Side-chain swaps in a minibinder against an LprI-like protein

The target is the lysozyme inhibitor LprI-like N-terminal domain-containing protein from Paracoccaceae.

Target sequence, possibly one domain of the protein: MLLLSATAARSEPVKVPYSPQVLDACLAANVGLARQACIGVGAQYCMAQSGFGSSNAGMGMCFGAERDDWDARLNAAYQAVLKTDGASDAEMKSLGSAAPPQVPALREMQRDWVAFRDAACTYEMTTWGGGSGAGPAGSECEMTLTARQALRLMARRDRLEARSQ

Starting minibinder: MTLLEQLAEVASRAIDANSDYVLAEYEKNGGKLDFDLVFDLMKEYVAEKMGDPELLRKVKNAQVTEDRPDAEAAIMAAFLAMKNSRRAAAR

The two are predicted to dock like this:
Amino acid sequence: MLLLSATAARSEPVKVPYSPQVLDACLAANVGLARQACIGVGAQYCMAQSGFGSSNAGMGMCFGAERDDWDARLNAAYQAVLKTDGASDAEMKSLGSAAPPQVPALREMQRDWVAFRDAACTYEMTTWGGGSGAGPAGSECEMTLTARQALRLMARRDRLEARSQ
Amino acid sequence: MTLLEQLAEVASRAIDANSDYVLAEYEKNGGKLDFDLVFDLMKEYVAEKMGDPELLRKVKNAQVTEDRPDAEAAIMAAFLAMKNSRRAAAR
Repeated sequence: MLLLSATAARSEPVKVPYSPQVLDACLAANVGLARQACIGVGAQYCMAQSGFGSSNAGMGMCFGAERDDWDARLNAAYQAVLKTDGASDAEMKSLGSAAPPQVPALREMQRDWVAFRDAACTYEMTTWGGGSGAGPAGSECEMTLTARQALRLMARRDRLEARSQ
Repeated sequence: MTLLEQLAEVASRAIDANSDYVLAEYEKNGGKLDFDLVFDLMKEYVAEKMGDPELLRKVKNAQVTEDRPDAEAAIMAAFLAMKNSRRAAAR
């Protein structure tokens, strides 16, 4: 009936062993620029479990999982910054200030960043010449760039929170 | 601070203070981290460098209780961050 080879493709509990706790622990222990060392730790942990790091599919899934974790953190930080900048823009407008509005610049930066990340990671994949490593390389590129942007907006959010003392 | 955050901080400090040794043992072990080795380094660090009996008790308990998987995640995070920092510095 069932072959053991079919169990390698089980739909139900085939999860990459990605744990957001690994990234949480790293970010808790590091501040500022030191947080750059945290990029990839969740994926590296994922790949170390049960042979996931021994195949291109496994590596790609682990990088993708951490990319998705950073994407969630990026979006949360972006929304927090957007809210604070929006309040500041409204206040400056009510004061008749000539200060340039922040929200349009934030939105444009994020749109341009998405386009850049997609292009940069597409280019990264082409450097593999059609080799089987192109997939994991693309996923790792997406993880790394998303992580860098997430850390940038998280730092901005943290600075804004500190100023509201 | 949560227990995970406390363990992550101690693990980071203990590993950084012993980074060459931990890396050498990792390589000798076929690319596998010896968690009990790191727990020993953490206990030594807390006892000798921090002088914090409460935190020492927490590290000892985490090694042998249902908190161990979370403690191992914190240890792994600290180890991998140290490795990543070395890669970045070498470029």

Every structure and outcome described here is a computational prediction, and none comes from an assay.

Problem: The starting design is our first template, meaning the best design so far, on which each variant is built and against which it is judged. On the binder's fourth helix, L80 rests against the target's V41 and Q44. What does L80M do?

Solution: The swap is predicted to diminish binding, so L80 stays. The variant cannot be placed reliably on the target. Methionine is hydrophobic like leucine but more flexible, and it may cost more to hold in position.

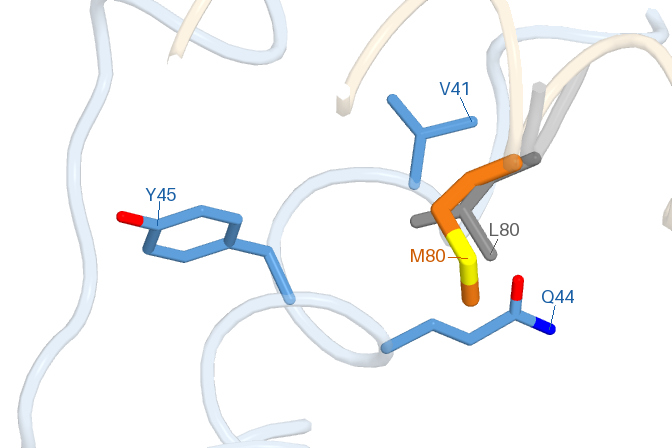
L80M near target V41, Q44 and Y45, with the old side chain in gray, the new one in orange and the target's residues in blue. Only one of the repeated predictions is pictured each time, with dashes for its possible hydrogen bonds; only those that persist from model to model count as bonds in the text.

Problem: Binder A74, on the same helix, only grazes the target's A25. How does the larger side chain of A74L fare?

Solution: Predicted affinity is lower, and the template keeps A74. No dependable bound structure emerges. Perhaps the space beside this alanine is too narrow for leucine, since a faint contact need not mean there is a cavity to fill.

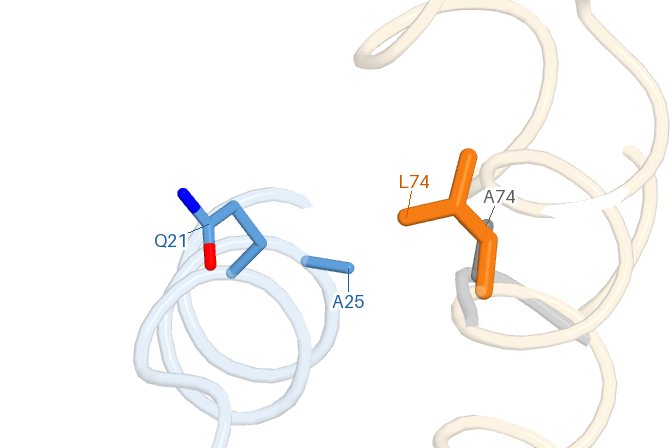
A74L beside target Q21 and A25.

Problem: Binder N84, farther along the fourth helix, lies against target A37 and hydrogen-bonds to its backbone and to target Q44. What follows from N84D?

Solution: This swap is predicted to destabilize the complex severely and is dropped. The variant's binding geometry is uncertain, but chemistry suggests a reason. Aspartate has nearly the shape of asparagine, yet its charged side chain cannot donate a hydrogen bond and is costly to remove from water.

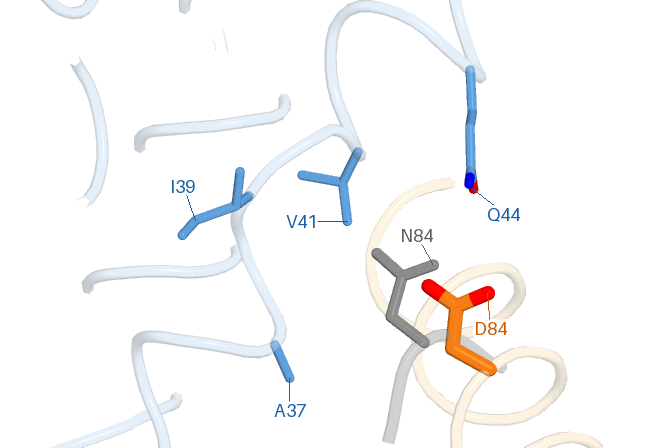
N84D with target A37, I39, V41 and Q44.

Problem: N84S puts a small, neutral hydroxyl in place of the amide that bonds to target A37 and Q44. How does it compare with the template?

Solution: The variant is expected to be a much weaker binder, and N84 remains. Its contacts cannot be assigned with confidence. Serine can donate a hydrogen bond but is probably too short to bridge the same partners. Taken with aspartate, it suggests that this site needs both the reach and the chemistry of the amide.

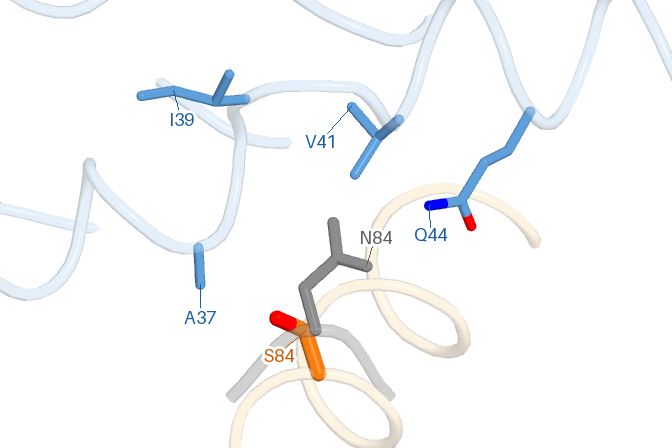
N84S with target A37, I39, V41 and Q44.

Problem: On the binder's first helix, A8 sits against the target's A25. What happens with A8L?

Solution: The swap is computed to be unfavorable, so A8 is kept. There is no trustworthy arrangement to inspect. Where alanine meets alanine, helices can approach closely, and leucine may wedge them apart.

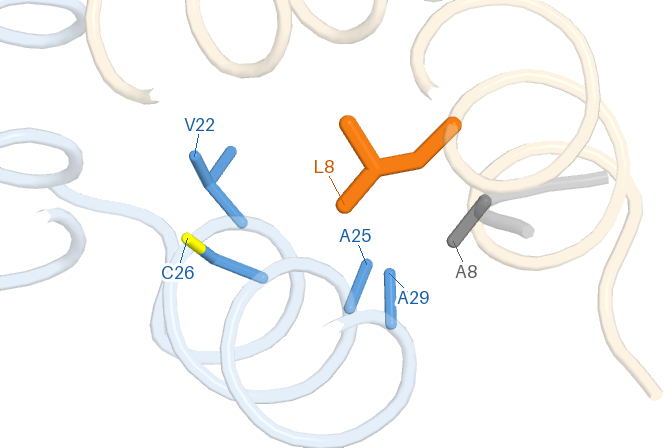
A8L near target V22, A25, C26 and A29.

Problem: Binder A77, on the fourth helix, touches the target's V22 and C26. Does the long, flexible side chain of A77M help, hurt or make no difference?

Solution: Predicted affinity is far lower, and the template is unchanged. Where the variant would sit is unclear. Methionine may be unable to settle against this patch without disturbing the packing around it.

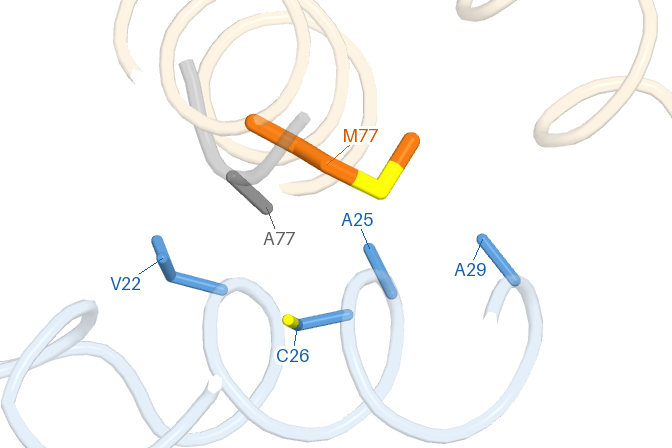
A77M near target V22, A25, C26 and A29.

Problem: A77W replaces the same alanine, next to target V22 and C26, with a broad aromatic ring system. What should we expect?

Solution: Predicted affinity is about the same, so the template retains A77. W77 lies on target A25, C26 and A29, and the interface rearranges. Binder L4 gains target D24 and A28, and binder A73 gains target Q21. Meanwhile binder A8 loses target A25, binder L80 loses target V41, and binder N84 loses its hydrogen bond to the target's A37 backbone. Gains and losses appear to cancel, and size alone cannot explain the methionine result.

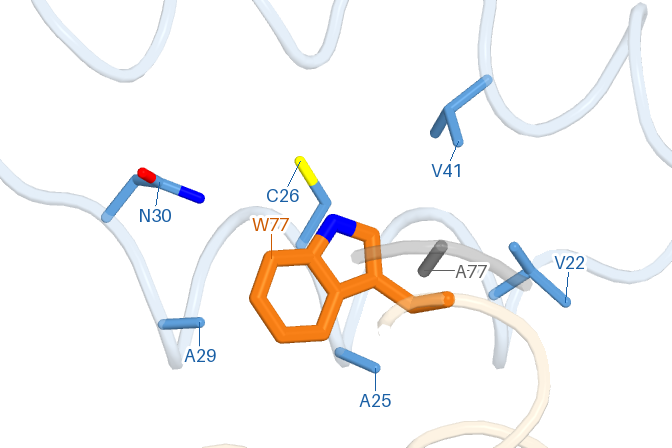
A77W among target V22, A25, C26, A29, N30 and V41.

Problem: Near the start of the binder's first helix, L4 contacts the target's Q21 and A25. What is the effect of L4F?

Solution: It is predicted to boost binding, and this variant becomes the template. F4 keeps the contacts with target Q21 and A25 and also reaches D24. The flat ring probably covers more of the target helix than leucine does, including the carbon portions of its polar side chains.

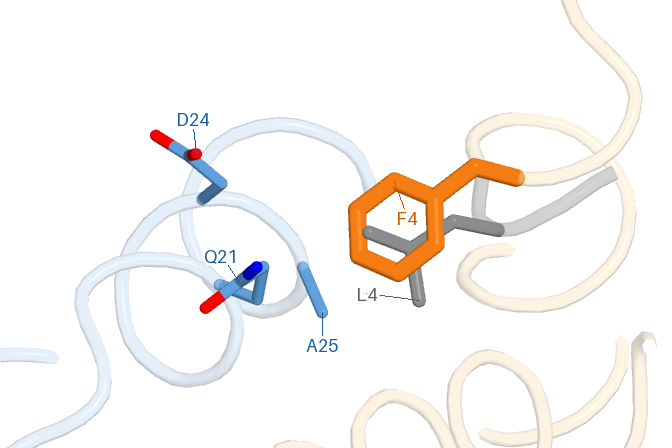
L4F beside target Q21, D24 and A25.

Problem: Binder E9, also on the first helix, makes only glancing contact with the target's A29. How does E9I, trading a charge for a branched hydrocarbon, turn out?

Solution: The variant is expected to be a much stronger binder, and I9 joins F4 in the template. The isoleucine merely brushes target A28 and A29, so contacts do not explain the size of the gain. A nonpolar residue may simply suit these alanines better than a carboxylate that needs water around it.

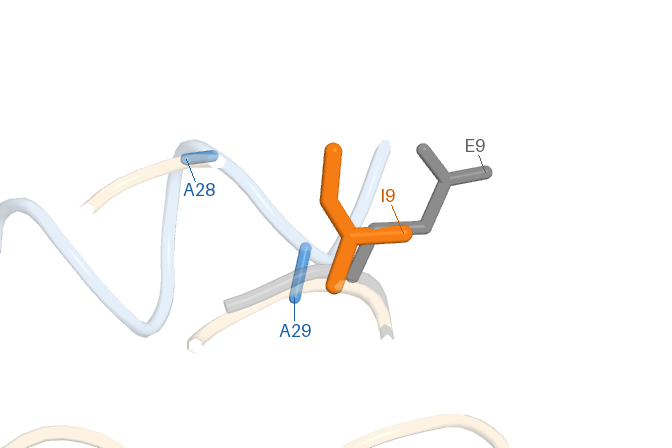
E9I beside target A28 and A29.

Problem: A helical turn farther on, binder S12 just reaches the target's A29. What comes of S12I?

Solution: This swap is computed to be highly unfavorable, and S12 stays. No convincing bound arrangement is found. Isoleucine branches close to the backbone and has no polar group, so it may crowd a spot better suited to a small, polar residue.

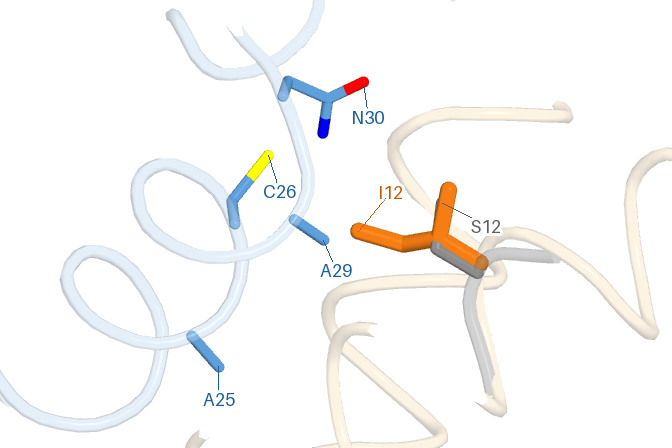
S12I, laid onto the template's pose, with target A25, C26, A29 and N30.

Problem: Back on the fourth helix, binder A73 lightly touches the target's V22. What does A73I do?

Solution: It is predicted to stabilize the complex greatly, and the template now carries F4, I9 and I73. The new side chain nestles against target Q21 and V22. It likely fills space that alanine leaves open, burying more of the valine's hydrophobic surface.

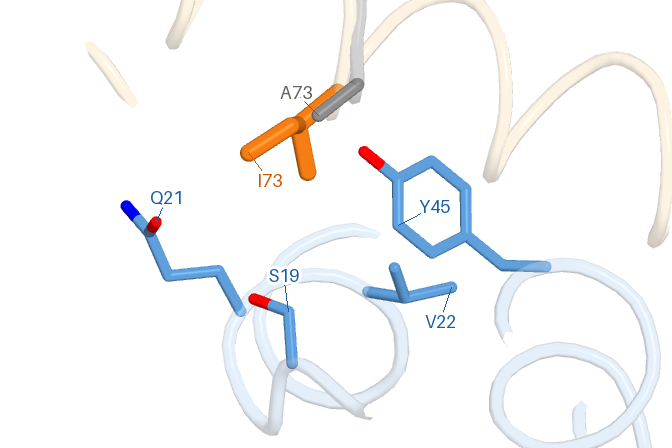
A73I with target S19, Q21, V22 and Y45.

Problem: In this template, binder S12 skims the target's A29 and N30. How does S12N, somewhat larger and still polar, compare?

Solution: Predicted binding is essentially unchanged, and the swap is not carried forward. N12 makes firmer contact with target A29. A compact polar residue seems to be tolerated here, though the added packing brings no evident benefit.

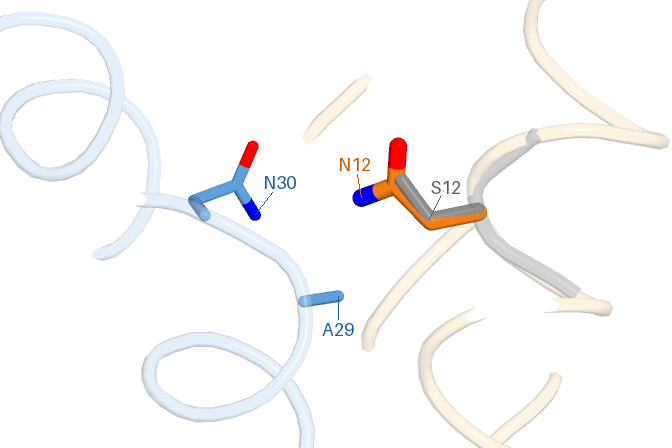
S12N beside target A29 and N30.

Problem: S12Y puts an aromatic ring and its hydroxyl where the binder's serine skims target A29 and N30. What is the result?

Solution: The variant is expected to be a weaker binder, so serine remains. Y12 presses against target A29 and N30 and hydrogen-bonds to N30, but binder A81 loses contact with target A37. The bulky ring may shift the binder enough to outweigh its local gains.

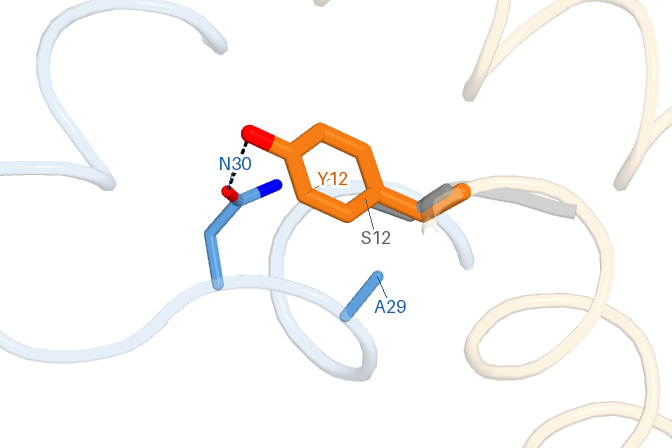
S12Y beside target A29 and N30.

Problem: Binder I9 now rests against the target's A29. Does I9L, which moves the side chain's branch point outward, matter?

Solution: The swap is computed to be roughly neutral, and I9 is retained. L9 only grazes target A29. This suggests that nonpolar character counts for more at this position than exact fit.

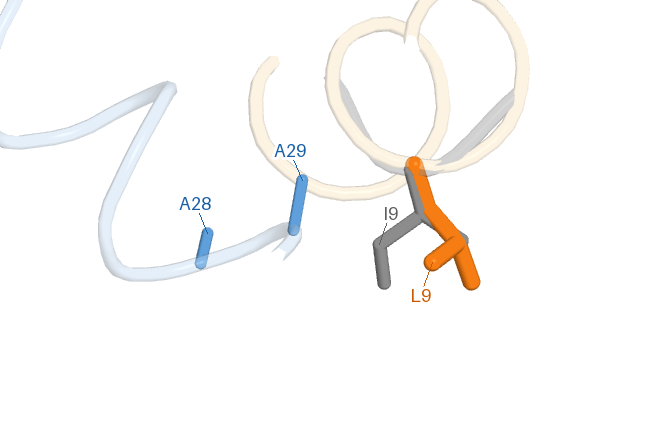
I9L beside target A28 and A29.

Problem: In the current template, binder L80 lies against the target's V41, Q44 and Y45. How does L80Y fare?

Solution: Predicted affinity hardly moves, and the template keeps L80. Y80 meets the same target residues. The site apparently has room for a ring, and both leucine and tyrosine may offer a better-defined packing surface than flexible methionine.

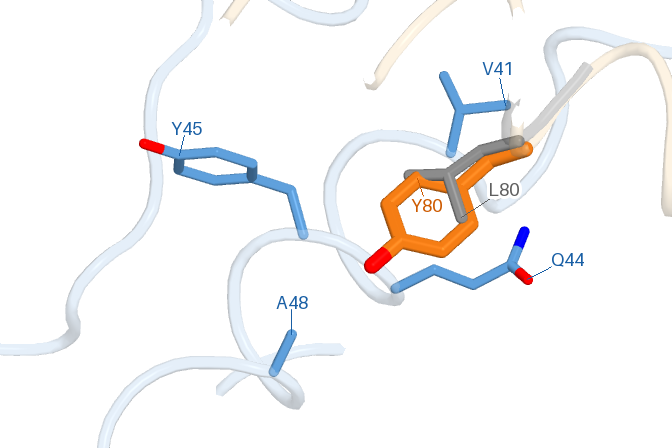
L80Y with target V41, Q44, Y45 and A48.

Problem: Binder A8 still sits against the target's A25. What happens when A8V adds a pair of methyl groups?

Solution: The swap is predicted to diminish binding sharply and is set aside. V8 touches target A29 as well as A25, but binder F4, E5 and A81 lose their contacts with target D24, A28 and A37, respectively. As with leucine at this position, extra bulk probably keeps the helices from seating closely.

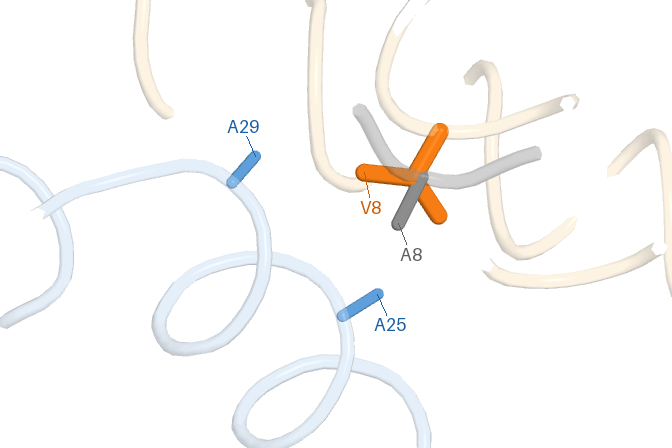
A8V beside target A25 and A29.

The best design overall carries L4F, E9I and A73I. Its interface is modelled with confidence, and its predicted affinity is far higher than that of the starting design.

Final sequence: MTLFEQLAIVASRAIDANSDYVLAEYEKNGGKLDFDLVFDLMKEYVAEKMGDPELLRKVKNAQVTEDRPDAEIAIMAAFLAMKNSRRAAAR

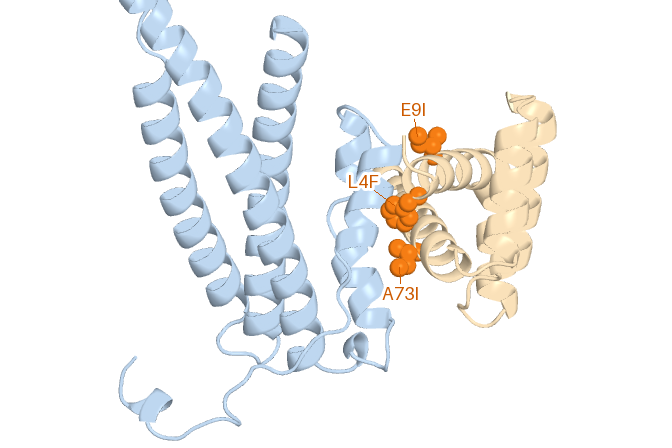
The whole final complex, with the target in pale blue, the binder in pale orange and the side chains that differ from the start as orange spheres.

The predictions favor a binder whose first and fourth helices present a largely nonpolar face to this target. On the first helix, that means an aromatic ring at position 4 over target Q21, D24 and A25, alanine at 8 against target A25, and isoleucine or leucine at 9 near target A29. Position 12 does best with a compact polar residue, serine or asparagine.

On the fourth helix, they favor isoleucine at 73 against target Q21 and V22, and leucine or tyrosine at 80 against target V41, Q44 and Y45. Alanine suffices at 77, where tryptophan is tolerated with rearranged contacts. Asparagine at 84 supplies the polar anchor, hydrogen-bonding in the final model to target Q44 and the backbone of target A37 and I39. Binder E5, M76 and A81 also touch the target, at A28, Y45 and A37 respectively, but no variant tests them.

The predictions argue against leucine or valine at binder position 8, isoleucine or tyrosine at 12, leucine at 74, methionine at 77 or 80, and aspartate or serine at 84. They favor added hydrophobic surface only where the rest of the interface can stay seated.